Reading a nanobody interface on a Mesorhizobium response regulator

The surface this nanobody covers is made of loops, the ends of neighbouring helices and the C-terminal tail of a response regulator from Mesorhizobium. It offers aromatic rings, exposed backbone and some acidic side chains. Every structure and every verdict on binding here comes from computation, and none from measurement.

Target sequence: MLSPVVLVVEDEELISWNLEAELVEAGYTVALARSCAEAADFLDTHWPDVAVLDVRLSDGECIDAAKKLYANGVPFIVHSAFPPTDIDVAFRPGTSVSKPGGISDIVAEVTRLTASTKEPF

Starting nanobody: EVQLVESGGGLVQPGGSLRLSCTASGMIYNIYSMGWYRQAPGNQRELAATIFRYGIIHYADSVKGRFTISRDKNTVYLQMNSLKPEDTAVYYCHLRLKLSWPSLAEYWGQGTQVTVSS

The predicted pose of the binder on its target:
């Protein structure tokens, strides 16, 4: 039985640790990327079930990662404080969760996005 | 072993319609995506449409608005409307299964000819 894999793209260590802990408790395997470049490179050889993206990290905007997630059919959450007009169109296929929103909102959305695996063949 | 059984190709006049289907059989677990690629003579195989396990759908720009992909369990369908001579190609069913992390397995059908003659 395969555990669903969540890619978490976050450079704030405390946030990423808390999110990982909650996702592992919810039954997910977590892969972490601490930069936009690391996330983009990871997605060249890995296919997670869902991703959680911070739009901007210390190395810029995670546009390439968002494009790769879409191209690979990986649903993703956009964890951003910015309105839609302030972020690249590459993030539009993602589901937004506002930055004041807590980790439980993100975990709930990850669960919802992967729920289609409950359907039988 | 995994087998892909395709049907629905043929000869059609411009403006006509065809519906392709492809059923995956065998040890089918954890479907990641199912879809259709096409290859015209002298060209590279290119995406026509793919549907992913979580509902994301991709279409090539050249078929958007004319082709509709759908999936029912292990069967994928491609409804092709308003067909043009440029749609003439061999259409290949494509299946990706999610194995142990991070691996995918890919399978291809034998292809079915679609000919749109003016």
């Amino acid at each position: 039985m395969l555990s669903p894999v969540v890619l978490v793209v976050e450079d704030e260590e405390l946030i990423s640790w808390n999110l990982e802990a909650e996702l592992v408790e919810a039954g997910y395997t977590v892969a972490l990327a601490r930069s936009c470049a690391e996330a983009a490179d990871f997605l060249d050889t890995h296919w997670p079930d869902v991703a959680v993206l911070d739009v901007r990290l210390s190395d810029g905007e995670c546009i390439d990662a968002a494009k790769k997630l879409y191209a690979n059919g990986v649903p993703f959450i956009v964890h951003s404080a910015f309105p839609p007009t302030d972020i690249d169109v590459a993030f539009r296929p993602g589901t937004s969760v506002s930055k004041p929103g807590g980790i439980s909102d993100i975990v709930a959305e990850v669960t919802r996005l992967t729920a289609s695996t409950k359907e039988p063949f | 072993e995994v087998q892909l059984v395709e049907s629905g190709g043929g000869l059609v006049q411009p403006g006509g319609s065809l519906r392709l289907s492809c059923t995956a059989s065998g040890m089918i677990y954890n479907i990641y995506s199912m879809g259709w690629y096409r290859q015209a003579p002298g060209n590279q195989r290119e995406l026509a449409a793919t549907i992913f396990r979580y509902g994301i759908i991709h279409y090539a720009d050249s078929v958007k608005g004319r082709f509709t992909i759908s999936r029912d369990k292990n069967t994928v369908y491609l409804q092709m409307n308003s067909l043009k001579p440029e749609d003439t190609a061999v259409y290949y069913c494509h299946l990706r299964l999610k194995l142990s992390w991070p691996s995918l397995a890919e399978y291809w059908g034998q292809g079915t000819q679609v000919t749109v003659s003016s």

Residues are numbered sequentially along each chain, without an antibody numbering scheme. At the start, the binder's CDR1 reaches target Trp47, Asn72 and Phe121. CDR2 lies along target Tyr70 to Pro75 and extends to Asp49, Thr114 and Thr117, while CDR3 sits around target His46 and Trp47. Every mutation is in the binder, and each variant is built on the running best and compared with it.

1. Pro102, in CDR3, rests against target His46. Would Pro102Ile make the binder better? Prediction: probably, yes. Isoleucine keeps that contact while its neighbours shift. Binder Lys98 now packs against target Trp47, and binder Trp101 trades its packing on Trp47 and Pro48 for a backbone-to-backbone hydrogen bond with Trp47. Removing the proline ring may free the loop to settle differently. Pro102Ile is carried forward.

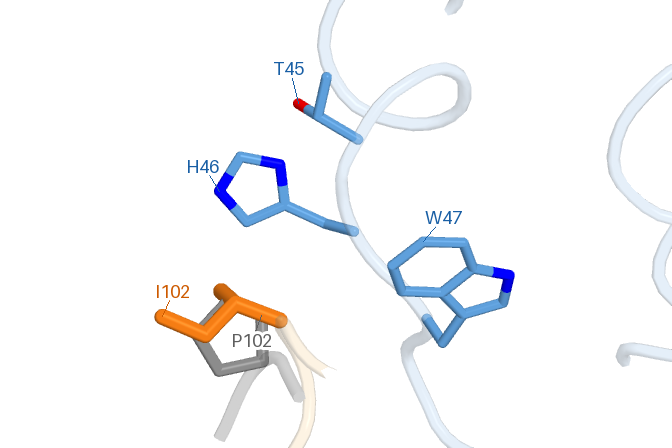
Pro102Ile beside target Thr45, His46 and Trp47, with the old side chain in gray, the new one in orange and target residues in blue. Dashes in these pictures mark polar contacts in a single prediction; the discussion ignores those that don't recur across predictions.

2. Phe52, in CDR2, lies over target Asn72 and Gly73. Does the Phe52Val variant weaken or strengthen the association with the target? Prediction: it weakens it greatly. The model can no longer place the binder with confidence. Glycine leaves backbone exposed for a flat ring to cover, and valine is probably too short to do that job. Phe52 stays.

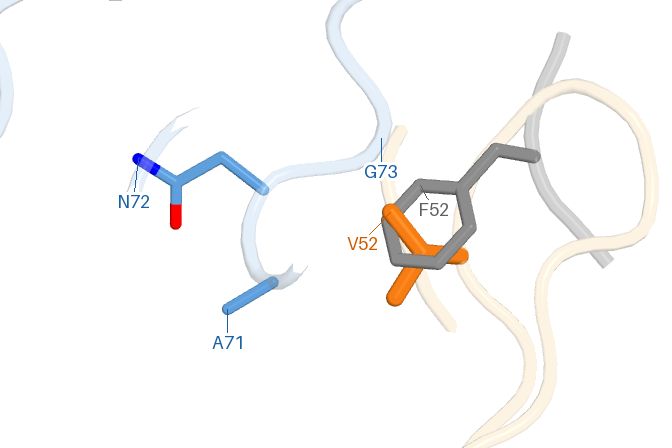
Phe52Val with target Ala71, Asn72 and Gly73.

3. Ile57, also in CDR2, only grazes target Tyr70. Does binding get worse or better with Ile57Trp? Prediction: worse, most likely. Tryptophan finds no lasting contact with the target. So little is lost directly that the contacts hardly explain the result, though the bulky ring may disturb binder Ile56 and His58 on either side. The running best keeps Ile57.

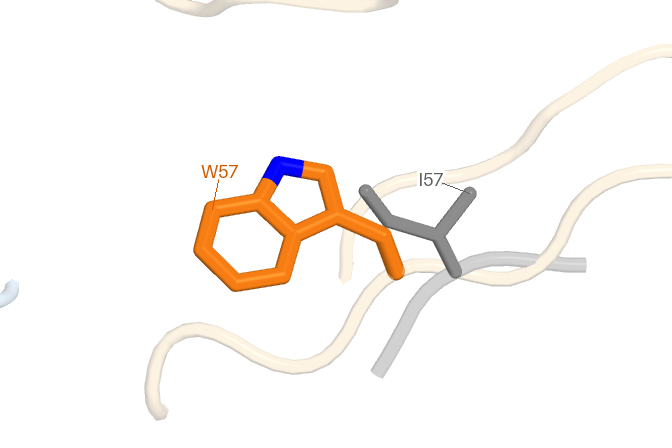
Ile57Trp, with no target residue near enough to be drawn.

4. Asn30, in CDR1, has no consistent contact with the target. Would Asn30Arg improve the binder? Prediction: it probably would. The arginine itself merely brushes target Leu2. Elsewhere, binder framework residue Arg71 gains a salt bridge with target Glu119, while binder Ile31 and Arg71 stop packing on target Phe121. The benefit may be indirect, with added positive charge favoring a different placement of the acidic tail. Asn30Arg joins Pro102Ile in the running best.

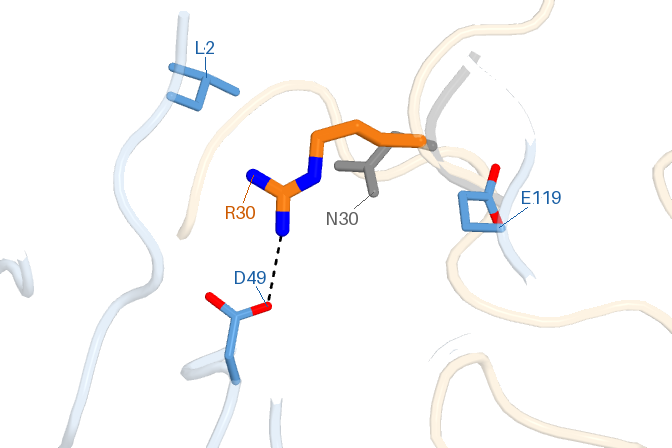
Asn30Arg with target Leu2, Asp49 and Glu119.

5. Leu99, in CDR3, makes only glancing contact with target Leu2. Does Leu99Glu weaken or strengthen the association? Prediction: it does neither. Glutamate skims Leu2 just as leucine does. A swap from hydrophobic to charged passes unnoticed, which suggests that this side chain lies largely outside the interface. The mutation is not kept.

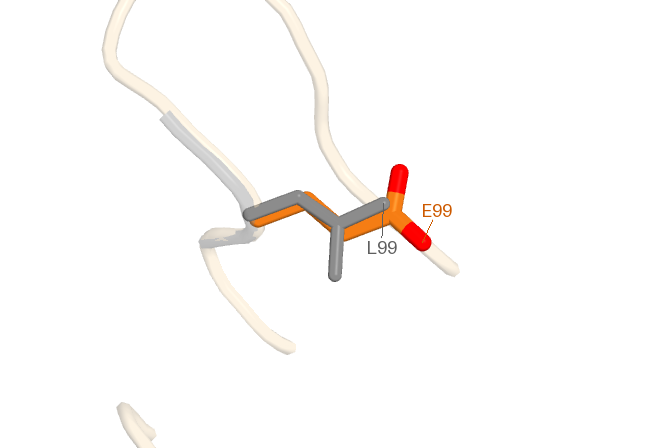
Leu99Glu, with no target residue within drawing range.

6. Leu104, further along CDR3, packs against target Trp47. Is binding worse or better with Leu104His? Prediction: most likely worse. Histidine still reaches Trp47, so the difference presumably lies in the quality of the contact. A polar imidazole may be a poorer cover for the indole than a nonpolar leucine. Leu104 stays.

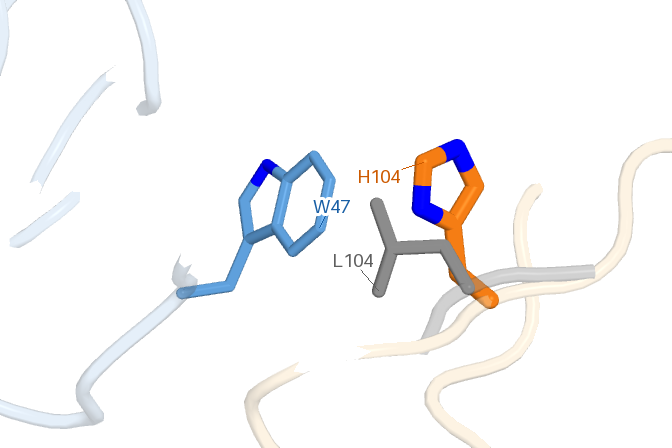
Leu104His next to target Trp47.

7. Take the same Leu104, still against target Trp47. Would Leu104Thr make the binder better? Prediction: probably not; it looks worse. Threonine also keeps the contact, but it is shorter and carries a hydroxyl. Two differently shaped polar residues now fall short, pointing to a preference for a sizeable hydrophobic side chain. Leucine is retained.

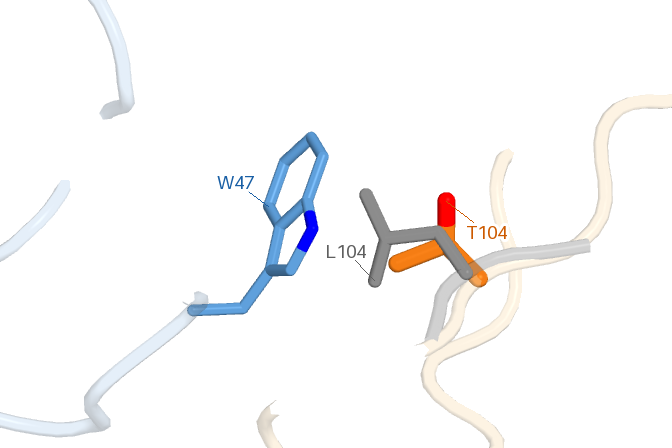
Leu104Thr next to target Trp47.

8. His58, in CDR2, hydrogen-bonds to the backbone of target Tyr70 and packs on Tyr70 and Ala71, at the end of a helix. Does His58Tyr weaken or strengthen the association? Prediction: it weakens it sharply. No reliable bound arrangement emerges. Helix ends expose backbone groups that can take a well-placed partner, and the larger tyrosine probably cannot reproduce histidine's geometry there. His58 stays.

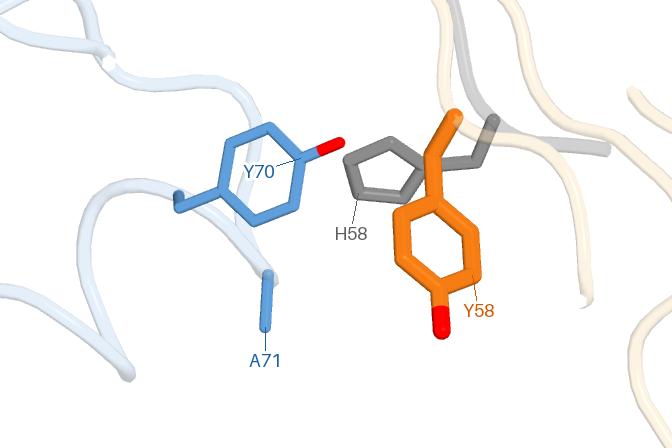
His58Tyr with target Tyr70 and Ala71.

9. Tyr29, in CDR1, lightly touches target Met1. Does binding get worse or better with Tyr29Glu? Prediction: most likely neither. Glutamate packs against target Phe121 instead. Both partners are chain termini, which are often mobile, so exchanging one for the other may count for little. The running best is unchanged.

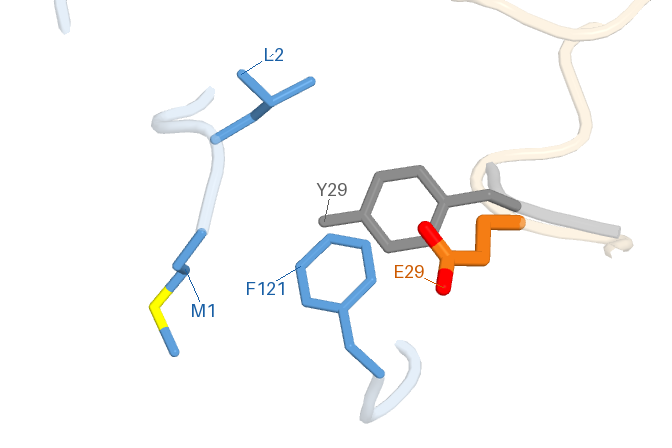
Tyr29Glu with target Met1, Leu2 and Phe121.

10. In the running best, Arg53 of CDR2 packs on target Thr117 and Glu119 and forms a salt bridge with Glu119. Would Arg53Ser give a better binder? Prediction: probably not; it looks worse. Serine only grazes target Ser116, and the bridge from binder Arg71 to Glu119 disappears too. A long, positive side chain seems to help hold the tail, and serine has neither the reach nor the charge. Arg53 stays.

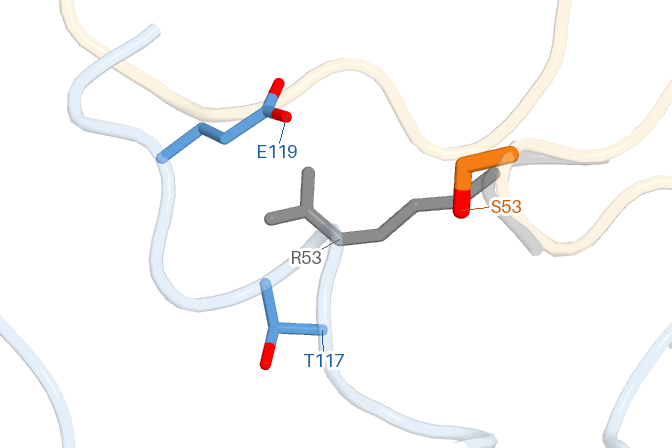
Arg53Ser with target Thr117 and Glu119.

11. Tyr54, in CDR2, hydrogen-bonds to target Asp49 and packs against Asp49, Pro75, Thr114 and Thr117. Does Tyr54Glu weaken or strengthen the association? Prediction: it weakens it severely. The model loses any dependable position for the binder. Glutamate removes a ring that spans several segments of the target and would put a negative charge near Asp49, and either could be responsible. Tyr54 is retained.

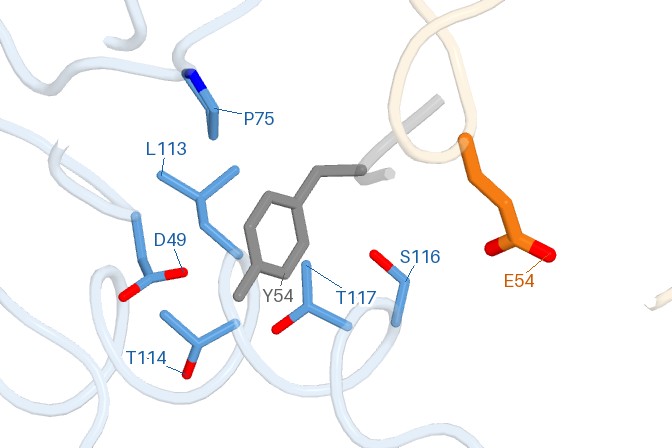
Tyr54Glu among target Asp49, Pro75, Thr114 and Thr117.

12. Ile56, in CDR2, sits against target Tyr70 and Gly73. Is binding worse or better with Ile56Trp? Prediction: much worse, most likely. Yet tryptophan touches more of the target, reaching Val74, Pro75, Phe76 and Pro93 as well. The indole may fit only by straining the surrounding interface, a reminder that more contact need not mean a better fit. Ile56 stays.

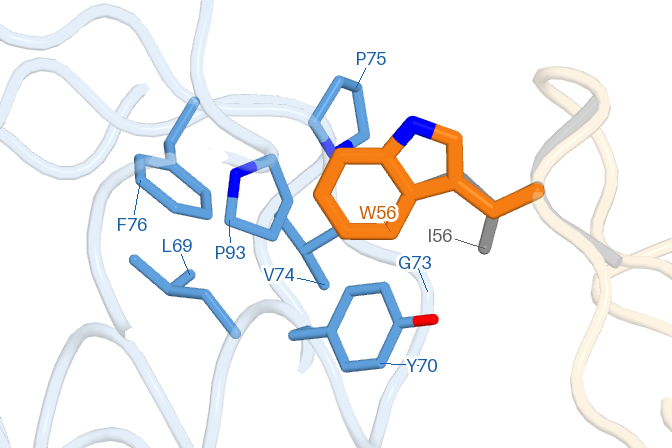
Ile56Trp with target Tyr70, Gly73 to Phe76, and Pro93.

13. Return to Leu99 in CDR3, at the fringe of target Leu2. Would Leu99Ile make the binder better? Prediction: probably not; it looks unchanged. Isoleucine makes the same faint contact. Together with the glutamate variant, this suggests a position indifferent to both charge and branching. The running best keeps leucine.

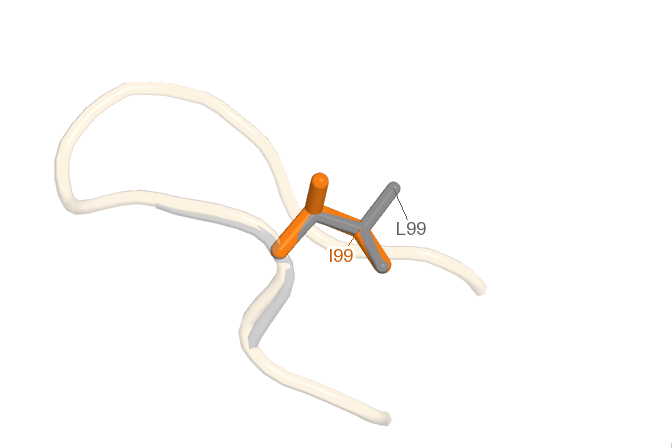
Leu99Ile, with no target residue close enough to appear.

14. Ile31, in CDR1, now just brushes target Glu119. Does Ile31Tyr weaken or strengthen the association? Prediction: it weakens it. Tyrosine packs on target Phe121, as do binder Ile28 and Asn74. These added contacts do not explain the decline, although drawing Phe121 toward them might leave the tail less favorably placed. The mutation is dropped.

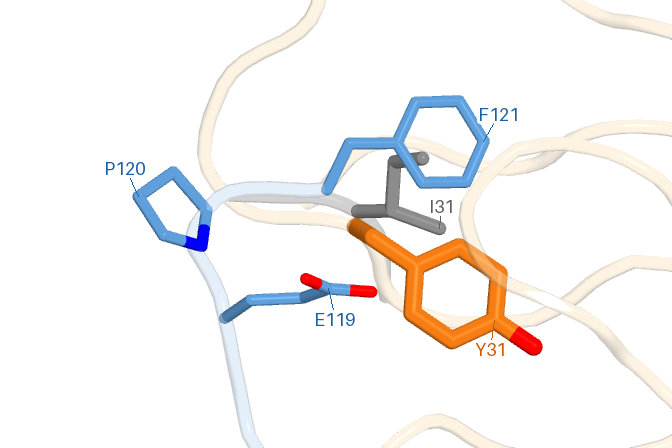
Ile31Tyr with target Glu119, Pro120 and Phe121.

15. Consider His58 again, with its hydrogen bond to the backbone of target Tyr70 and its packing on Tyr70 and Ala71. Does binding get worse or better with His58Phe? Prediction: far worse, most likely. As with tyrosine, the binder cannot be confidently placed, so tyrosine's hydroxyl is unlikely to be the sole problem. The site appears to need histidine's smaller ring, its hydrogen-bonding nitrogens, or both. His58 stays.

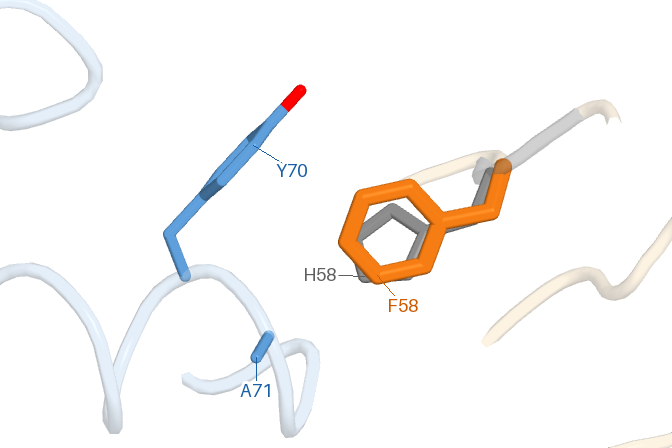
His58Phe with target Tyr70 and Ala71.

16. Trp101, in CDR3, packs on target Val5, Ala31, Phe42 and His46, and its backbone hydrogen-bonds to that of target Trp47. Would Trp101Leu make the binder better? Prediction: probably, yes. Leucine gives up Ala31 and Phe42, keeps Val5, His46 and the backbone bond, and adds packing on Trp47. A smaller hydrophobic side chain may let the loop sit more snugly. Trp101Leu is carried forward.

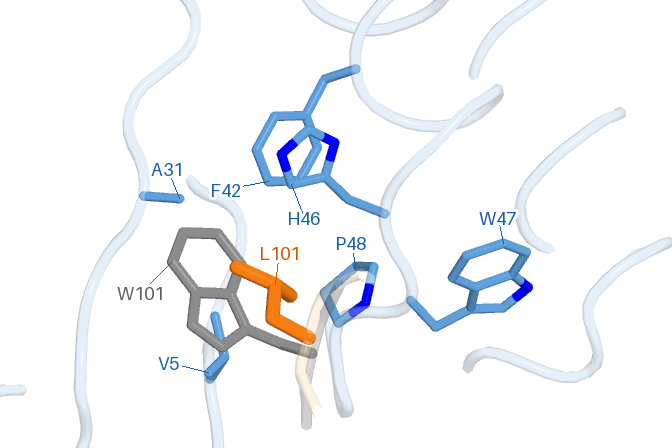
Trp101Leu among target Val5, Ala31, Phe42, His46 and Trp47.

17. Lys98, in CDR3, packs on target Trp47, hydrogen-bonds to its backbone and forms a salt bridge with target Asp49. Does Lys98Tyr weaken or strengthen the association? Prediction: it does neither. Tyrosine keeps only the packing, and the bridge from binder Arg71 to target Glu119 is lost as well. Perhaps ring packing compensates, or perhaps these salt bridges contribute little once the cost of shedding water is paid. The running best keeps Lys98.

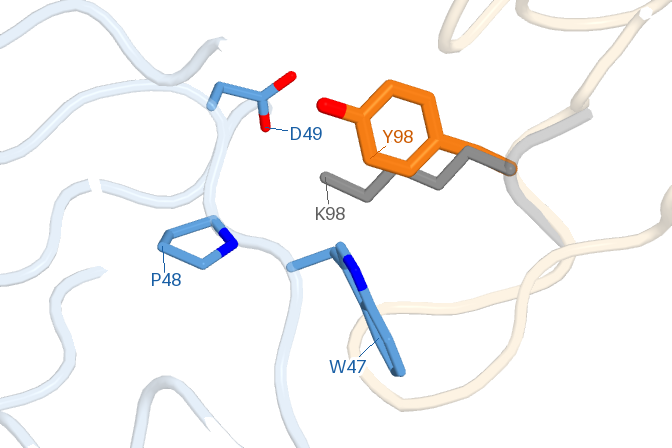
Lys98Tyr with target Trp47, Pro48 and Asp49.

18. In the running best, Ile56 of CDR2 now contacts target Tyr70, Gly73, Val74 and Pro75. Is binding worse or better with Ile56Leu? Prediction: worse, most likely. Leucine holds only Gly73, and binder Arg71 again loses its bridge to target Glu119. Since both an isomer and the much larger tryptophan fall short, isoleucine's compact, beta-branched shape seems to be what fits. Ile56 stays.

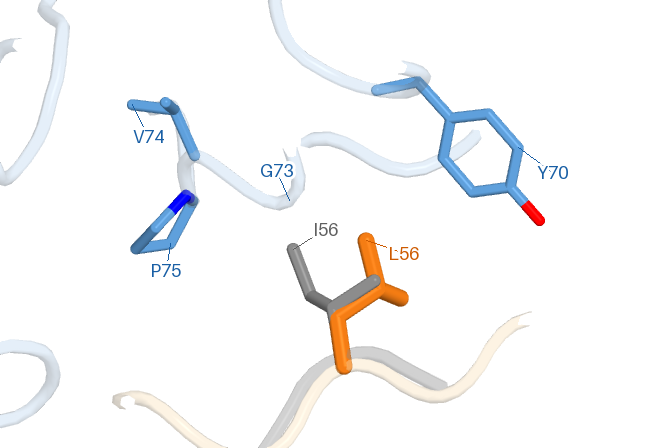
Ile56Leu with target Tyr70, Gly73, Val74 and Pro75.

The best design overall is Asn30Arg + Trp101Leu + Pro102Ile. It is predicted to bind far better than the starting nanobody, and its interface is modelled with confidence.

Final sequence: EVQLVESGGGLVQPGGSLRLSCTASGMIYRIYSMGWYRQAPGNQRELAATIFRYGIIHYADSVKGRFTISRDKNTVYLQMNSLKPEDTAVYYCHLRLKLSLISLAEYWGQGTQVTVSS

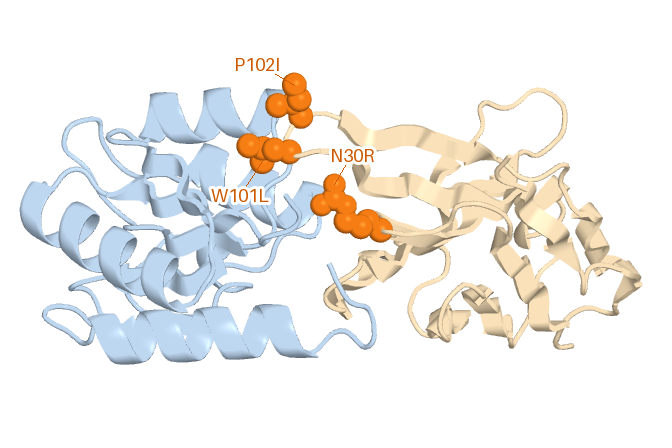
The whole final complex, with the target in pale blue, the binder in pale orange and the side chains that differ from the start as orange spheres.

So what does this target want from a binder? The predictions favor a closely fitted CDR2: a flat ring at Phe52 over target Asn72 and Gly73, Tyr54 hydrogen-bonded to target Asp49, a beta-branched Ile56 along target Tyr70 to Pro75, and His58 at the backbone of target Tyr70. In CDR3, they favor aliphatic side chains at 101, 102 and 104 around target Val5, His46 and Trp47. Near the tail they favor positive charge, with binder Arg53 meeting target Glu119 and binder Arg30 apparently helping indirectly. Binder positions 29, 98 and 99 tolerate the replacements tried.

The predictions argue against shortening the side chain at binder position 52 or 53, an acid at 54, a six-membered ring at 58 and polar residues at 104. They also disfavor large aromatics at 31, 56 and 57, even where these add contacts. On this surface, the modelled binding appears to depend more on fit than on how much of the target a side chain touches.